User: The target is an Mth938-like domain-containing protein from Paracoccaceae: MSLLTEANFGASLPIDGYGPGFFRVAGEVHYGNLWLMADQKGDWGGLDDFAALEALSGQIDLLFVGTGPQLAHLPKPLVDALEARGIMCEPMATPTAARSYNVLLSEGRRVGCALLAMPEKV

The starting minibinder has 94 residues: SKSRIVEKILKTILKIFDKVRETILKLNAEAEKGNGETEKEKKERESLEEQLLFLIAKLRALIGEYRREGSDRIFREILKVFAELMKIFKELMQ

Backbone model:
């Protein structure tokens, strides 16, 4: 019976939740912007941090890029850097990106994400 | 040939993604300026937009898989998901 839930993700890391300035990944809280792929996660410096994402080359077909509370255009330098590594990008508002990542991951697709955290209240 | 035809179809699909995303951005900008939507209409629009963005992402993933494996099964899935995308996009545009 519990086997039905683990068939969703295997060793891969799902996003369980998010809030102002944080994500919950496989039961652990991660503060700040996040990159996530397969069984690995780490801090992401945001839309001008290419280095954290370039190591994903050859491991994923598609990177969801969560742009915060609303869909926004990605900077061309980021897109160009990832495409040079064979990684297509799909921008989404962060909540949509997190949900879409989980769905495609559960289908066995080769996906990752880089998410701007939702803004903290002032 | 069939290979040439398939690649032309994939290129057409990829071009439509830009059109869909630009339409979503335009509709969102109009809503921020005040477009007279009720809360129900806003939720319906946002639901359709979310569905469209998900289907675009799924198509990108399937296209990547197709280019690696070349399976007719994957190509048929691409066409099925693309038909769904166009149906939802038509509903958004009314």
């Amino acid at each position: 019976m519990s086997l039905l839930t683990e068939a969703n993700f295997g060793a891969s890391l799902p996003i369980d939740g998010y809030g102002p300035g944080f994500f919950r990944v496989a039961g652990e809280v991660h503060y700040g912007n996040l990159w996530l792929m397969a069984d690995q996660k780490g801090d992401w410096g945001g839309l001008d941090d290419f280095a954290a994402l370039e190591a994903l080359s050859g491991q994923i077909d598609l990177l969801f890029v969560g742009t915060g509370p609303q869909l926004a255009h990605l900077p061309k330098p980021l897109v160009d850097a990832l495409e040079a590594r064979g990684i297509m990008c799909e921008p989404m508002a962060t909540p949509t990106a997190a949900r879409s990542y989980n769905v495609l991951l559960s289908e066995g697709r080769r996906v990752g994400c880089a998410l701007l955290a939702m803004p903290e209240k002032v | 040939s069939k290979s040439r035809i398939v690649e032309k179809i994939l290129k057409t699909i990829l071009k439509i993604f830009d059109k869909v995303r630009e339409t979503i951005l335009k509709l969102n900008a109009e809503a921020e300026k005040g477009n007279g939507e009720t809360e129900k209409e806003k939720k319906e629009r946002e639901s359709l937009e979310e569905q469209l963005l998900f289907l675009i992402a799924k198509l990108r993933a399937l296209i990547g898989e197709y280019r690696r494996e070349g399976s007719d099964r994957i190509f048929r899935e691409i066409l099925k998901v693309f038909a769904e995308l166009m149906k939802i996009f038509k509903e958004l545009m009314q």

Where do they meet?

Advisor: The binder's second helix lies across a hydrophobic target patch that includes Leu62, Phe64, Val103 and Leu104, bordered by the charged Asp61, Glu90, Arg99, Glu107 and Arg109. Its first helix reaches the target loop around Leu71. All structures here, and all verdicts on binding, are computed rather than measured.

User: In binder helix 2, Lys58 touches target Leu104 and pairs with Glu107, while Glu65 pairs with target Arg109. Is binding gained or reduced with Lys58 to Asn and Glu65 to Gln?

Advisor: Predicted binding is reduced. Asn58 still touches target Leu104, but both salt bridges disappear, which probably explains the loss. The starting design remains the baseline, which changes only when a candidate improves on it.

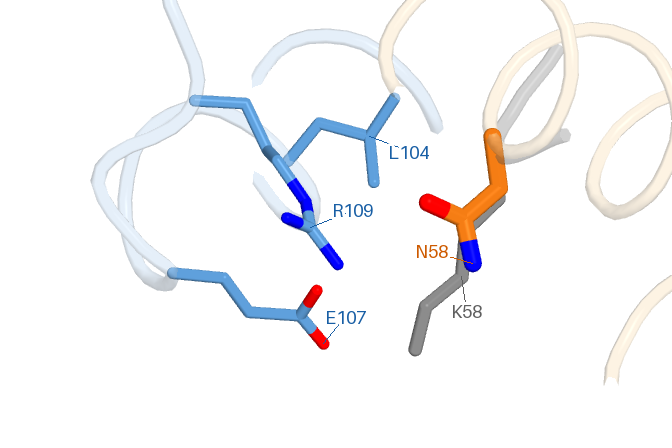
Lys58 to Asn near target Leu104, Glu107 and Arg109, with the old side chain gray, the new one orange and target residues blue. These views use one predicted model apiece and draw its polar contacts as dashes; the text goes by what most predictions agree on, which may be fewer bonds.

User: Leu25 in helix 1 rests on target Leu71 and His73, and Glu50 in helix 2 bonds with target Thr96 and Arg99. After Leu25 to Val and Glu50 to Gln, does the binder attach better?

Advisor: No, it is predicted to attach less well. Neither new residue keeps a lasting contact. Valine's shorter reach or the missing charge could be responsible.

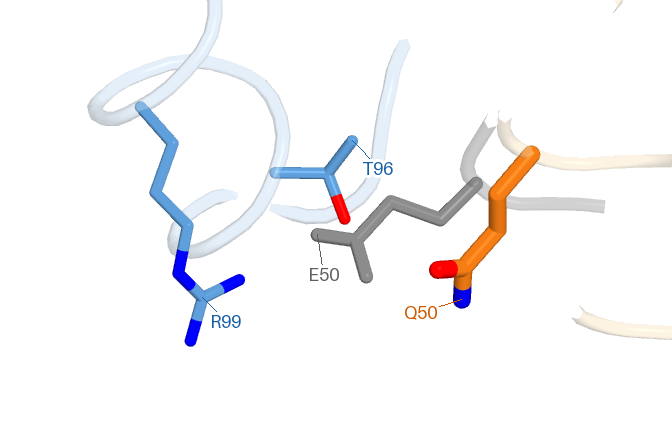
Glu50 to Gln beside target Thr96 and Arg99.

User: Phe54 in helix 2 sits against target Ser100, Val103 and Leu104. How does a candidate with Phe54 to Ile and Lys58 to Thr compare with the baseline?

Advisor: Its predicted affinity falls far short. Ile54 only grazes target Ser100, and Thr58 only grazes target Leu104, with no bridge to Glu107. The smaller side chains seem unable to cover this target helix.

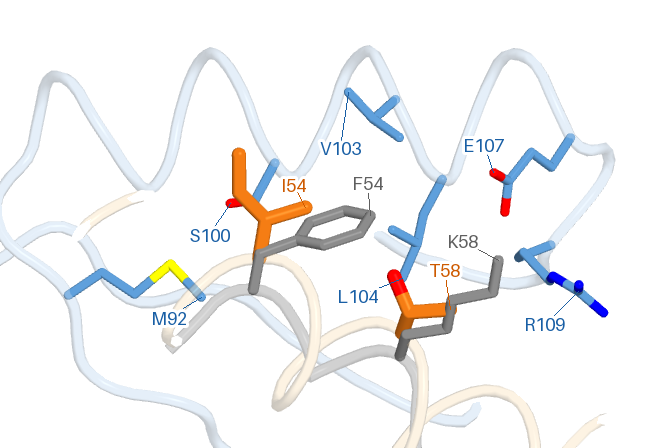
Phe54 to Ile and Lys58 to Thr, facing target Ser100, Val103, Leu104 and Glu107.

User: Leu53 in helix 2 leans on target Leu71. Does Leu53 to Gln give a tighter or looser binder?

Advisor: Tighter, by prediction, and it becomes the baseline. Gln53 brushes target Leu71, Glu90, Pro91 and Met92. An amide may suit this partly polar spot, though such light contacts explain little.

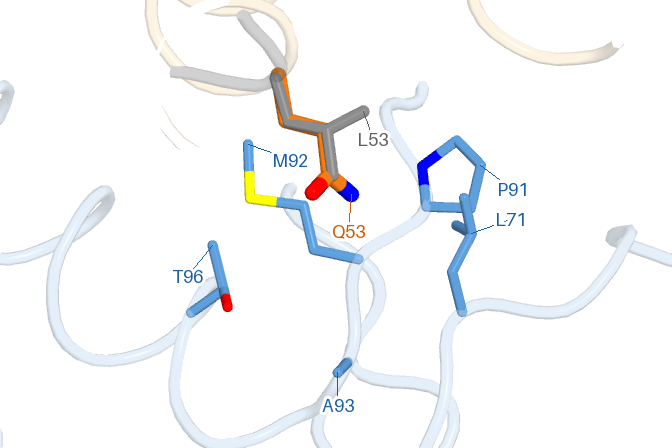
Leu53 to Gln among target Leu71, Pro91 and Met92.

User: Glu32 in helix 1 now just grazes target Gln70, and Glu65 bridges to target Arg109. Would Glu32 to Ile with Glu65 to Gln bind any differently?

Advisor: Essentially no differently in the model, so neither is kept. Ile32 makes no stable contact, while Gln65 hydrogen-bonds to target Arg109, perhaps standing in for the salt bridge. This hints that the Lys58 mutation drove the first candidate's loss, although the baseline differs.

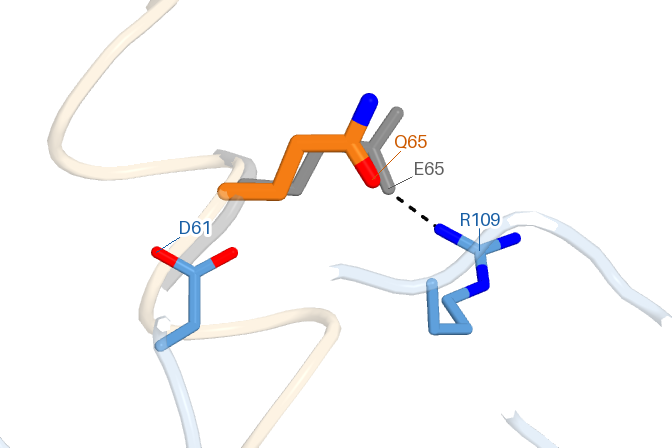
Glu65 to Gln near target Asp61 and Arg109.

User: Gln53 has those light contacts, and Lys90 in binder helix 3 has no steady partner on the target. Do Gln53 to Leu and Lys90 to Glu strengthen or weaken the complex?

Advisor: They are predicted to weaken it greatly. The binder can no longer be placed reliably, so there are no contacts to interpret. Undoing the earlier gain plausibly contributes.

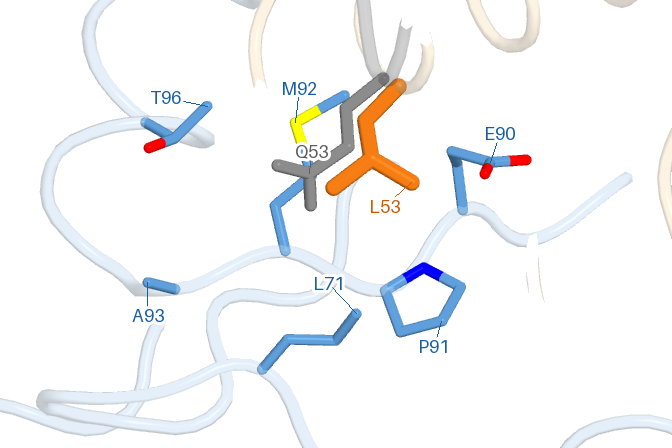
Gln53 to Leu with target Leu71, Glu90, Pro91 and Met92.

User: Gly64 in helix 2 scarcely reaches target Asp61 and Met88. Is binding gained or reduced with Gly64 to Lys?

Advisor: Reduced, according to the prediction. Lys64 lies against both, forming a salt bridge with target Asp61 and a hydrogen bond to the Gly86 backbone. However, binder Ile56, Arg60 and Arg68 lose packing against target Glu90, Leu62 and Arg110 respectively, which may outweigh the additions.

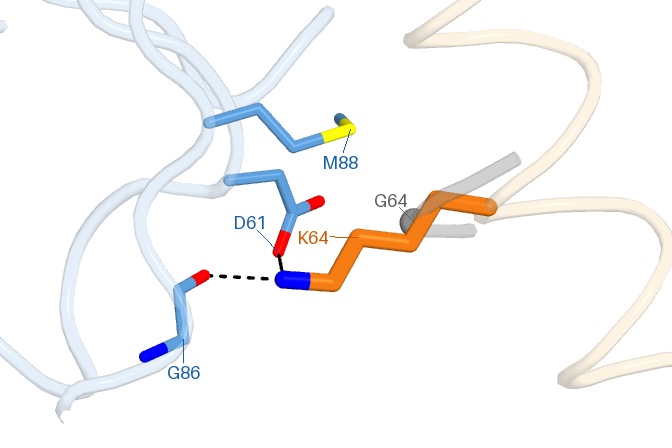
Gly64 to Lys beside target Asp61, Gly86 and Met88.

User: Arg21 in helix 1 pairs with target Glu90 and touches Pro91. Does the binder attach better after Arg21 to Tyr?

Advisor: No, it is expected to attach about as before, and arginine stays. Tyr21 meets target Leu71 and hydrogen-bonds to Glu90 and the Pro91 backbone, which apparently makes up for the lost charge pair.

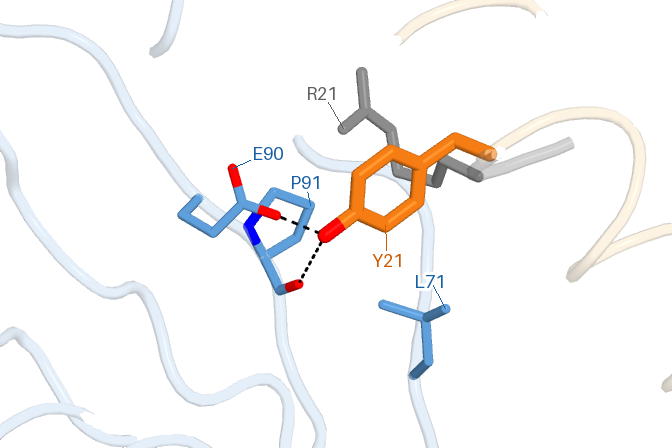
Arg21 to Tyr near target Leu71, Glu90 and Pro91.

User: Arg68 in helix 2 bridges to target Asp61 and lies against Arg110. How does Arg68 to Glu, together with Arg21 to Gln, compare in affinity?

Advisor: It falls short of the baseline in the prediction. Gln21 holds target Glu90 by a hydrogen bond, and Glu68 loses contact. Giving up two salt bridges to acidic target residues is the likely cost.

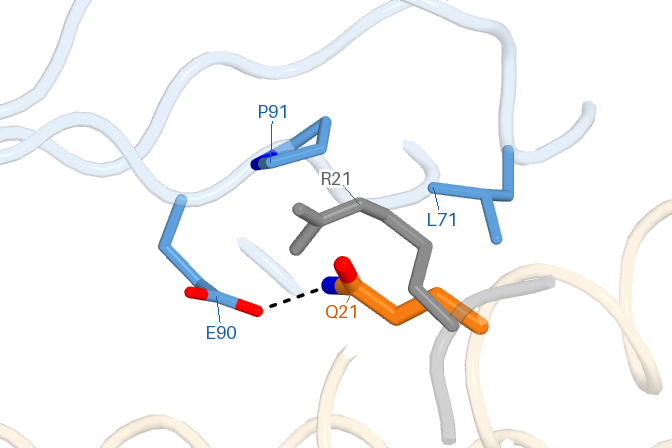
Arg21 to Gln near target Leu71, Glu90 and Pro91.

User: Leu25 rests on target Leu71 and His73, while Ala61 in helix 2 skims target Asp61, Leu62 and Arg109. Is a candidate with Leu25 to Gln and Ala61 to Val tighter or looser?

Advisor: It is modelled as tighter, and both mutations join the baseline. Gln25 only brushes target His73, but Val61 settles against target Leu62 and Arg109. Valine's extra methyl groups plausibly fill space that alanine leaves open, though neither mutation is tested alone.

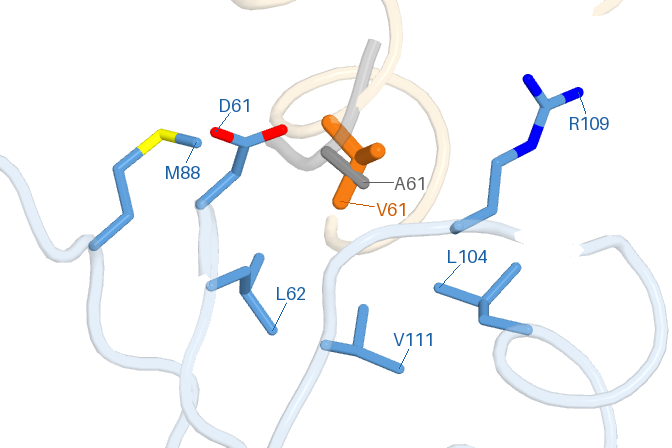
Ala61 to Val among target Leu62, Leu104, Arg109 and Val111.

User: Glu50 touches target Thr96 and pairs with Arg99. Would Glu50 to Ile change binding?

Advisor: No real change is predicted, so glutamate stays. Ile50 keeps the contact with target Thr96 without the salt bridge. Packing may be enough here, and the earlier Gln50 has neither interaction.

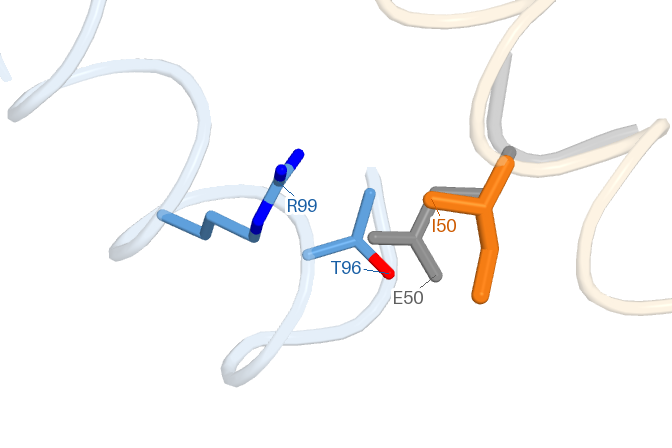
Glu50 to Ile beside target Thr96 and Arg99.

User: The binder's own Leu62, in helix 2, lightly touches target Arg109. Does Leu62 to Asp strengthen or weaken the complex?

Advisor: It weakens the modelled complex. Asp62 gains a salt bridge with target Arg109, so the contacts don't explain the loss. Aspartate's poor fit in helices, or the cost of stripping water from it, might.

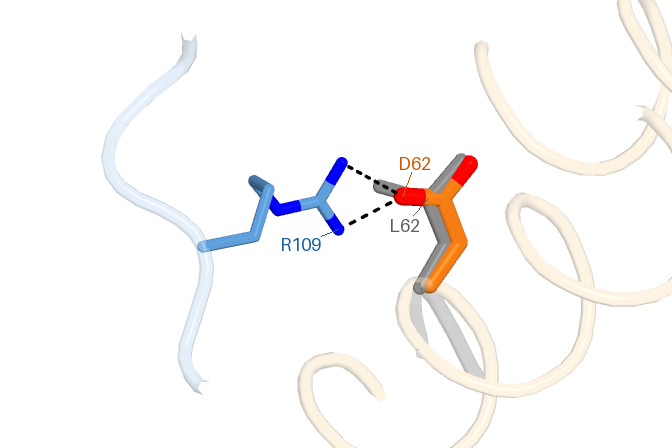
Binder Leu62 to Asp next to target Arg109.

User: Gln25 grazes target His73, and Phe54 covers target Ser100, Val103 and Leu104. Is binding gained or reduced with Gln25 to Glu and Phe54 to Ile?

Advisor: Predicted binding is sharply reduced. Glu25 has no lasting contact, and Ile54 reaches target Ser100 and Val103 but misses Leu104. Both candidates with Ile54 fare badly, suggesting that being hydrophobic is not enough to replace the broad ring.

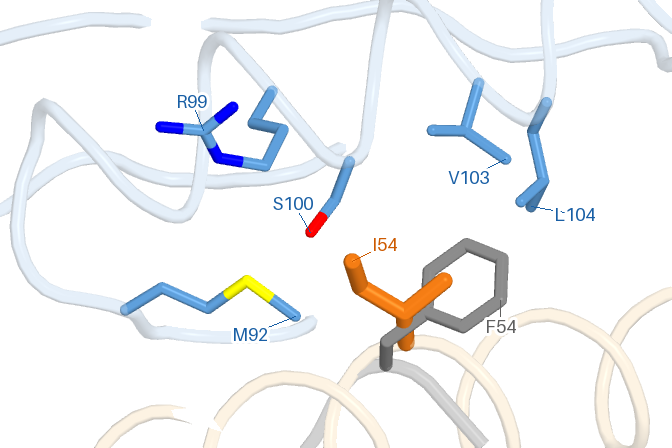
Phe54 to Ile facing target Ser100, Val103 and Leu104.

User: With Phe54 on that patch and Arg68 paired with target Asp61, does the binder attach better after Phe54 to Glu and Arg68 to Asn?

Advisor: No, far less well by prediction. The binder takes a different pose, with neither new residue holding the target. A carboxylate probably suits the largely nonpolar patch poorly, and a salt bridge is lost too.

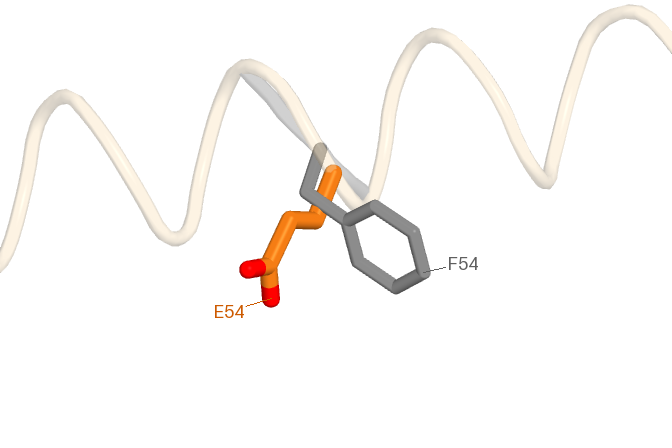
Phe54 to Glu, with the old binder laid onto the new pose.

User: How does Lys90 to Glu alone compare with the baseline, given that this lysine makes no steady contact?

Advisor: Its computed affinity falls short. The new glutamate also stays clear of the target, so contacts offer no explanation. Reversing the charge might affect the binder's fold or its longer-range electrostatics.

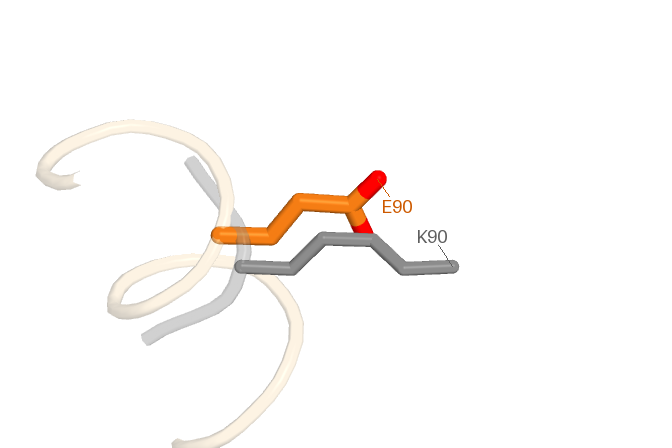
Lys90 to Glu in the binder, with no target residue close enough to draw.

User: Val61 sits against target Leu62 and Arg109, and Phe54 still covers its patch. Do Phe54 to Asn and Val61 to Ile make the binder tighter or looser?

Advisor: Much looser, the model suggests. Asn54 hydrogen-bonds to target Ser100 and touches Leu104 but loses Val103. Ile61 meets target Asp61 and Leu62, and binder Glu65 loses its bridge to target Arg109. The missing ring is a likely cause, though the bulkier Ile61 may contribute.

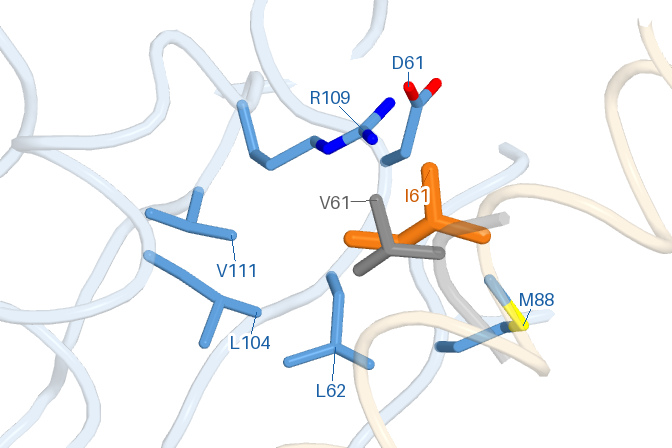
Val61 to Ile among target Asp61, Leu62 and Arg109.

User: Glu65 pairs with target Arg109 while lying near the like-charged Asp61. Would Glu65 to Trp bind any differently?

Advisor: Yes, it is predicted to bind far more weakly. Trp65 rests against target Arg109 with no salt bridge. Since glutamine can be tolerated here, the trouble is probably bulk and the missing polar bond more than charge alone.

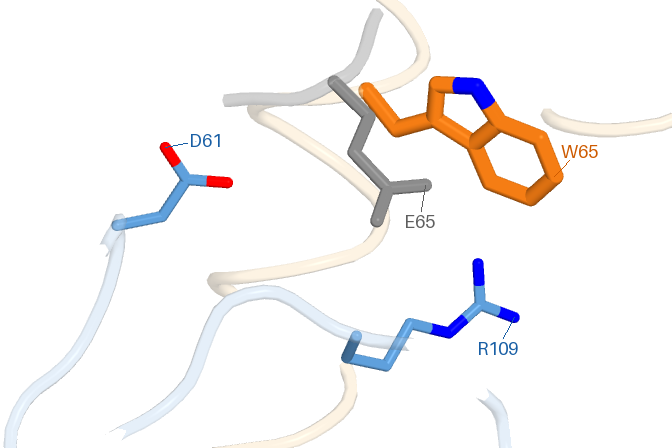
Glu65 to Trp near target Asp61 and Arg109.

User: Arg21 bridges to target Glu90, and Phe54 has its usual three partners. Do Arg21 to His and Phe54 to Ser strengthen or weaken the complex?

Advisor: They weaken it severely in the prediction. His21 hydrogen-bonds to target Glu90 and touches Pro91, but Ser54 holds nothing, and binder Lys58 slips off target Leu104. Helix 1 gains contacts, apparently too little to offset the vacated patch.

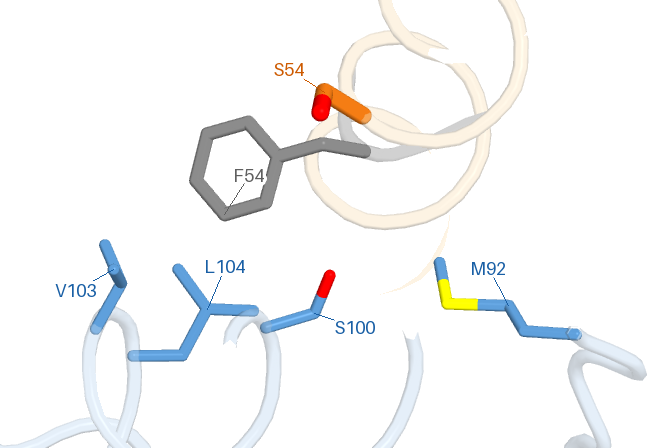
Phe54 to Ser facing target Met92, Ser100, Val103 and Leu104.

User: Neither Ser47 nor Gly64, both in helix 2, steadily touches the target in this baseline. Is binding gained or reduced with Ser47 to Ala and Gly64 to Arg?

Advisor: A gain is predicted, and both are kept. Ala47 stays off the target, while Arg64 bridges to target Asp61, lies on Met88 and hydrogen-bonds to the Gly86 backbone. Lys64 makes the same contacts on an earlier baseline yet fares worse, so they cannot be the whole explanation. Arginine's broader charged group, alanine's preference for helices or the changed baseline could each matter.

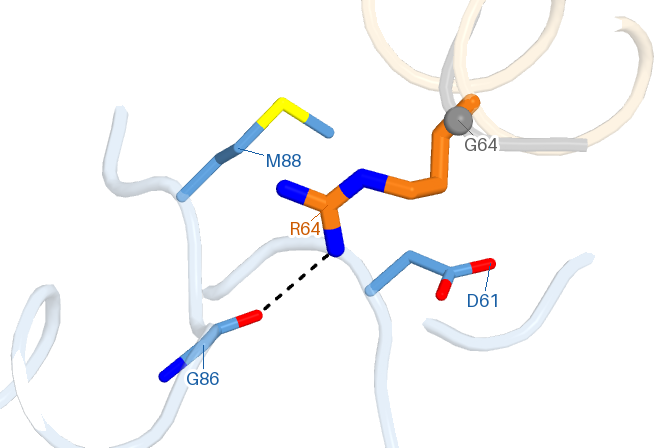
Gly64 to Arg beside target Asp61, Gly86 and Met88.

User: Which design is best overall?

Advisor: That last candidate, which is predicted to bind far better than the start. It carries Leu25 to Gln, Ser47 to Ala, Leu53 to Gln, Ala61 to Val and Gly64 to Arg, and its interface is modelled with confidence.

Its sequence is: SKSRIVEKILKTILKIFDKVRETIQKLNAEAEKGNGETEKEKKEREALEEQLQFLIAKLRVLIREYRREGSDRIFREILKVFAELMKIFKELMQ

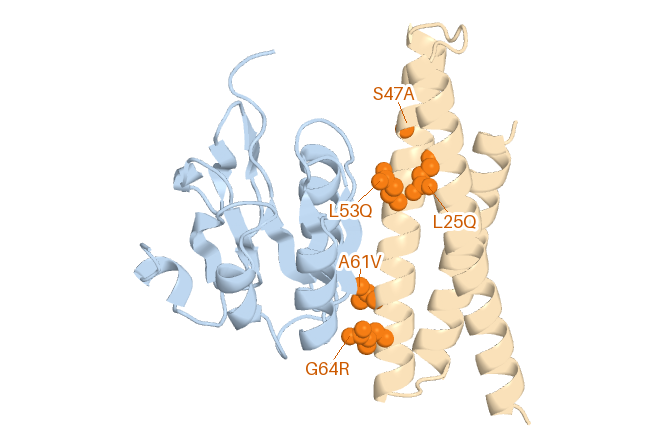
The final complex, with the target pale blue, the binder pale orange and side chains that differ from the start as orange spheres.

User: What does this target want from a binder?

Advisor: The predictions favor a helix with a hydrophobic center and polar edges. At the center, Phe54 covers target Val103 and Leu104, Ala57 sits on target Phe64, and Val61 meets target Leu62. Every candidate lacking Phe54 fares far worse, though each carries a second mutation. Nearby, position 53 does better with glutamine than leucine.

Around that center, the favored charges complement the target's: Arg21 and Arg60 face target Glu90, Lys58 faces target Glu107, Arg64 and Arg68 face target Asp61, and Glu65 faces target Arg109. Substitutes that keep packing or hydrogen bonds, such as Tyr21, Ile50 and Gln65, can be tolerated.

The predictions argue against smaller or polar residues at binder position 54, tryptophan at 65, aspartate at 62, lysine at 64 and glutamate at 90, and probably against removing the positive charge at 58 or 68. A new salt bridge does not by itself ensure better predicted binding.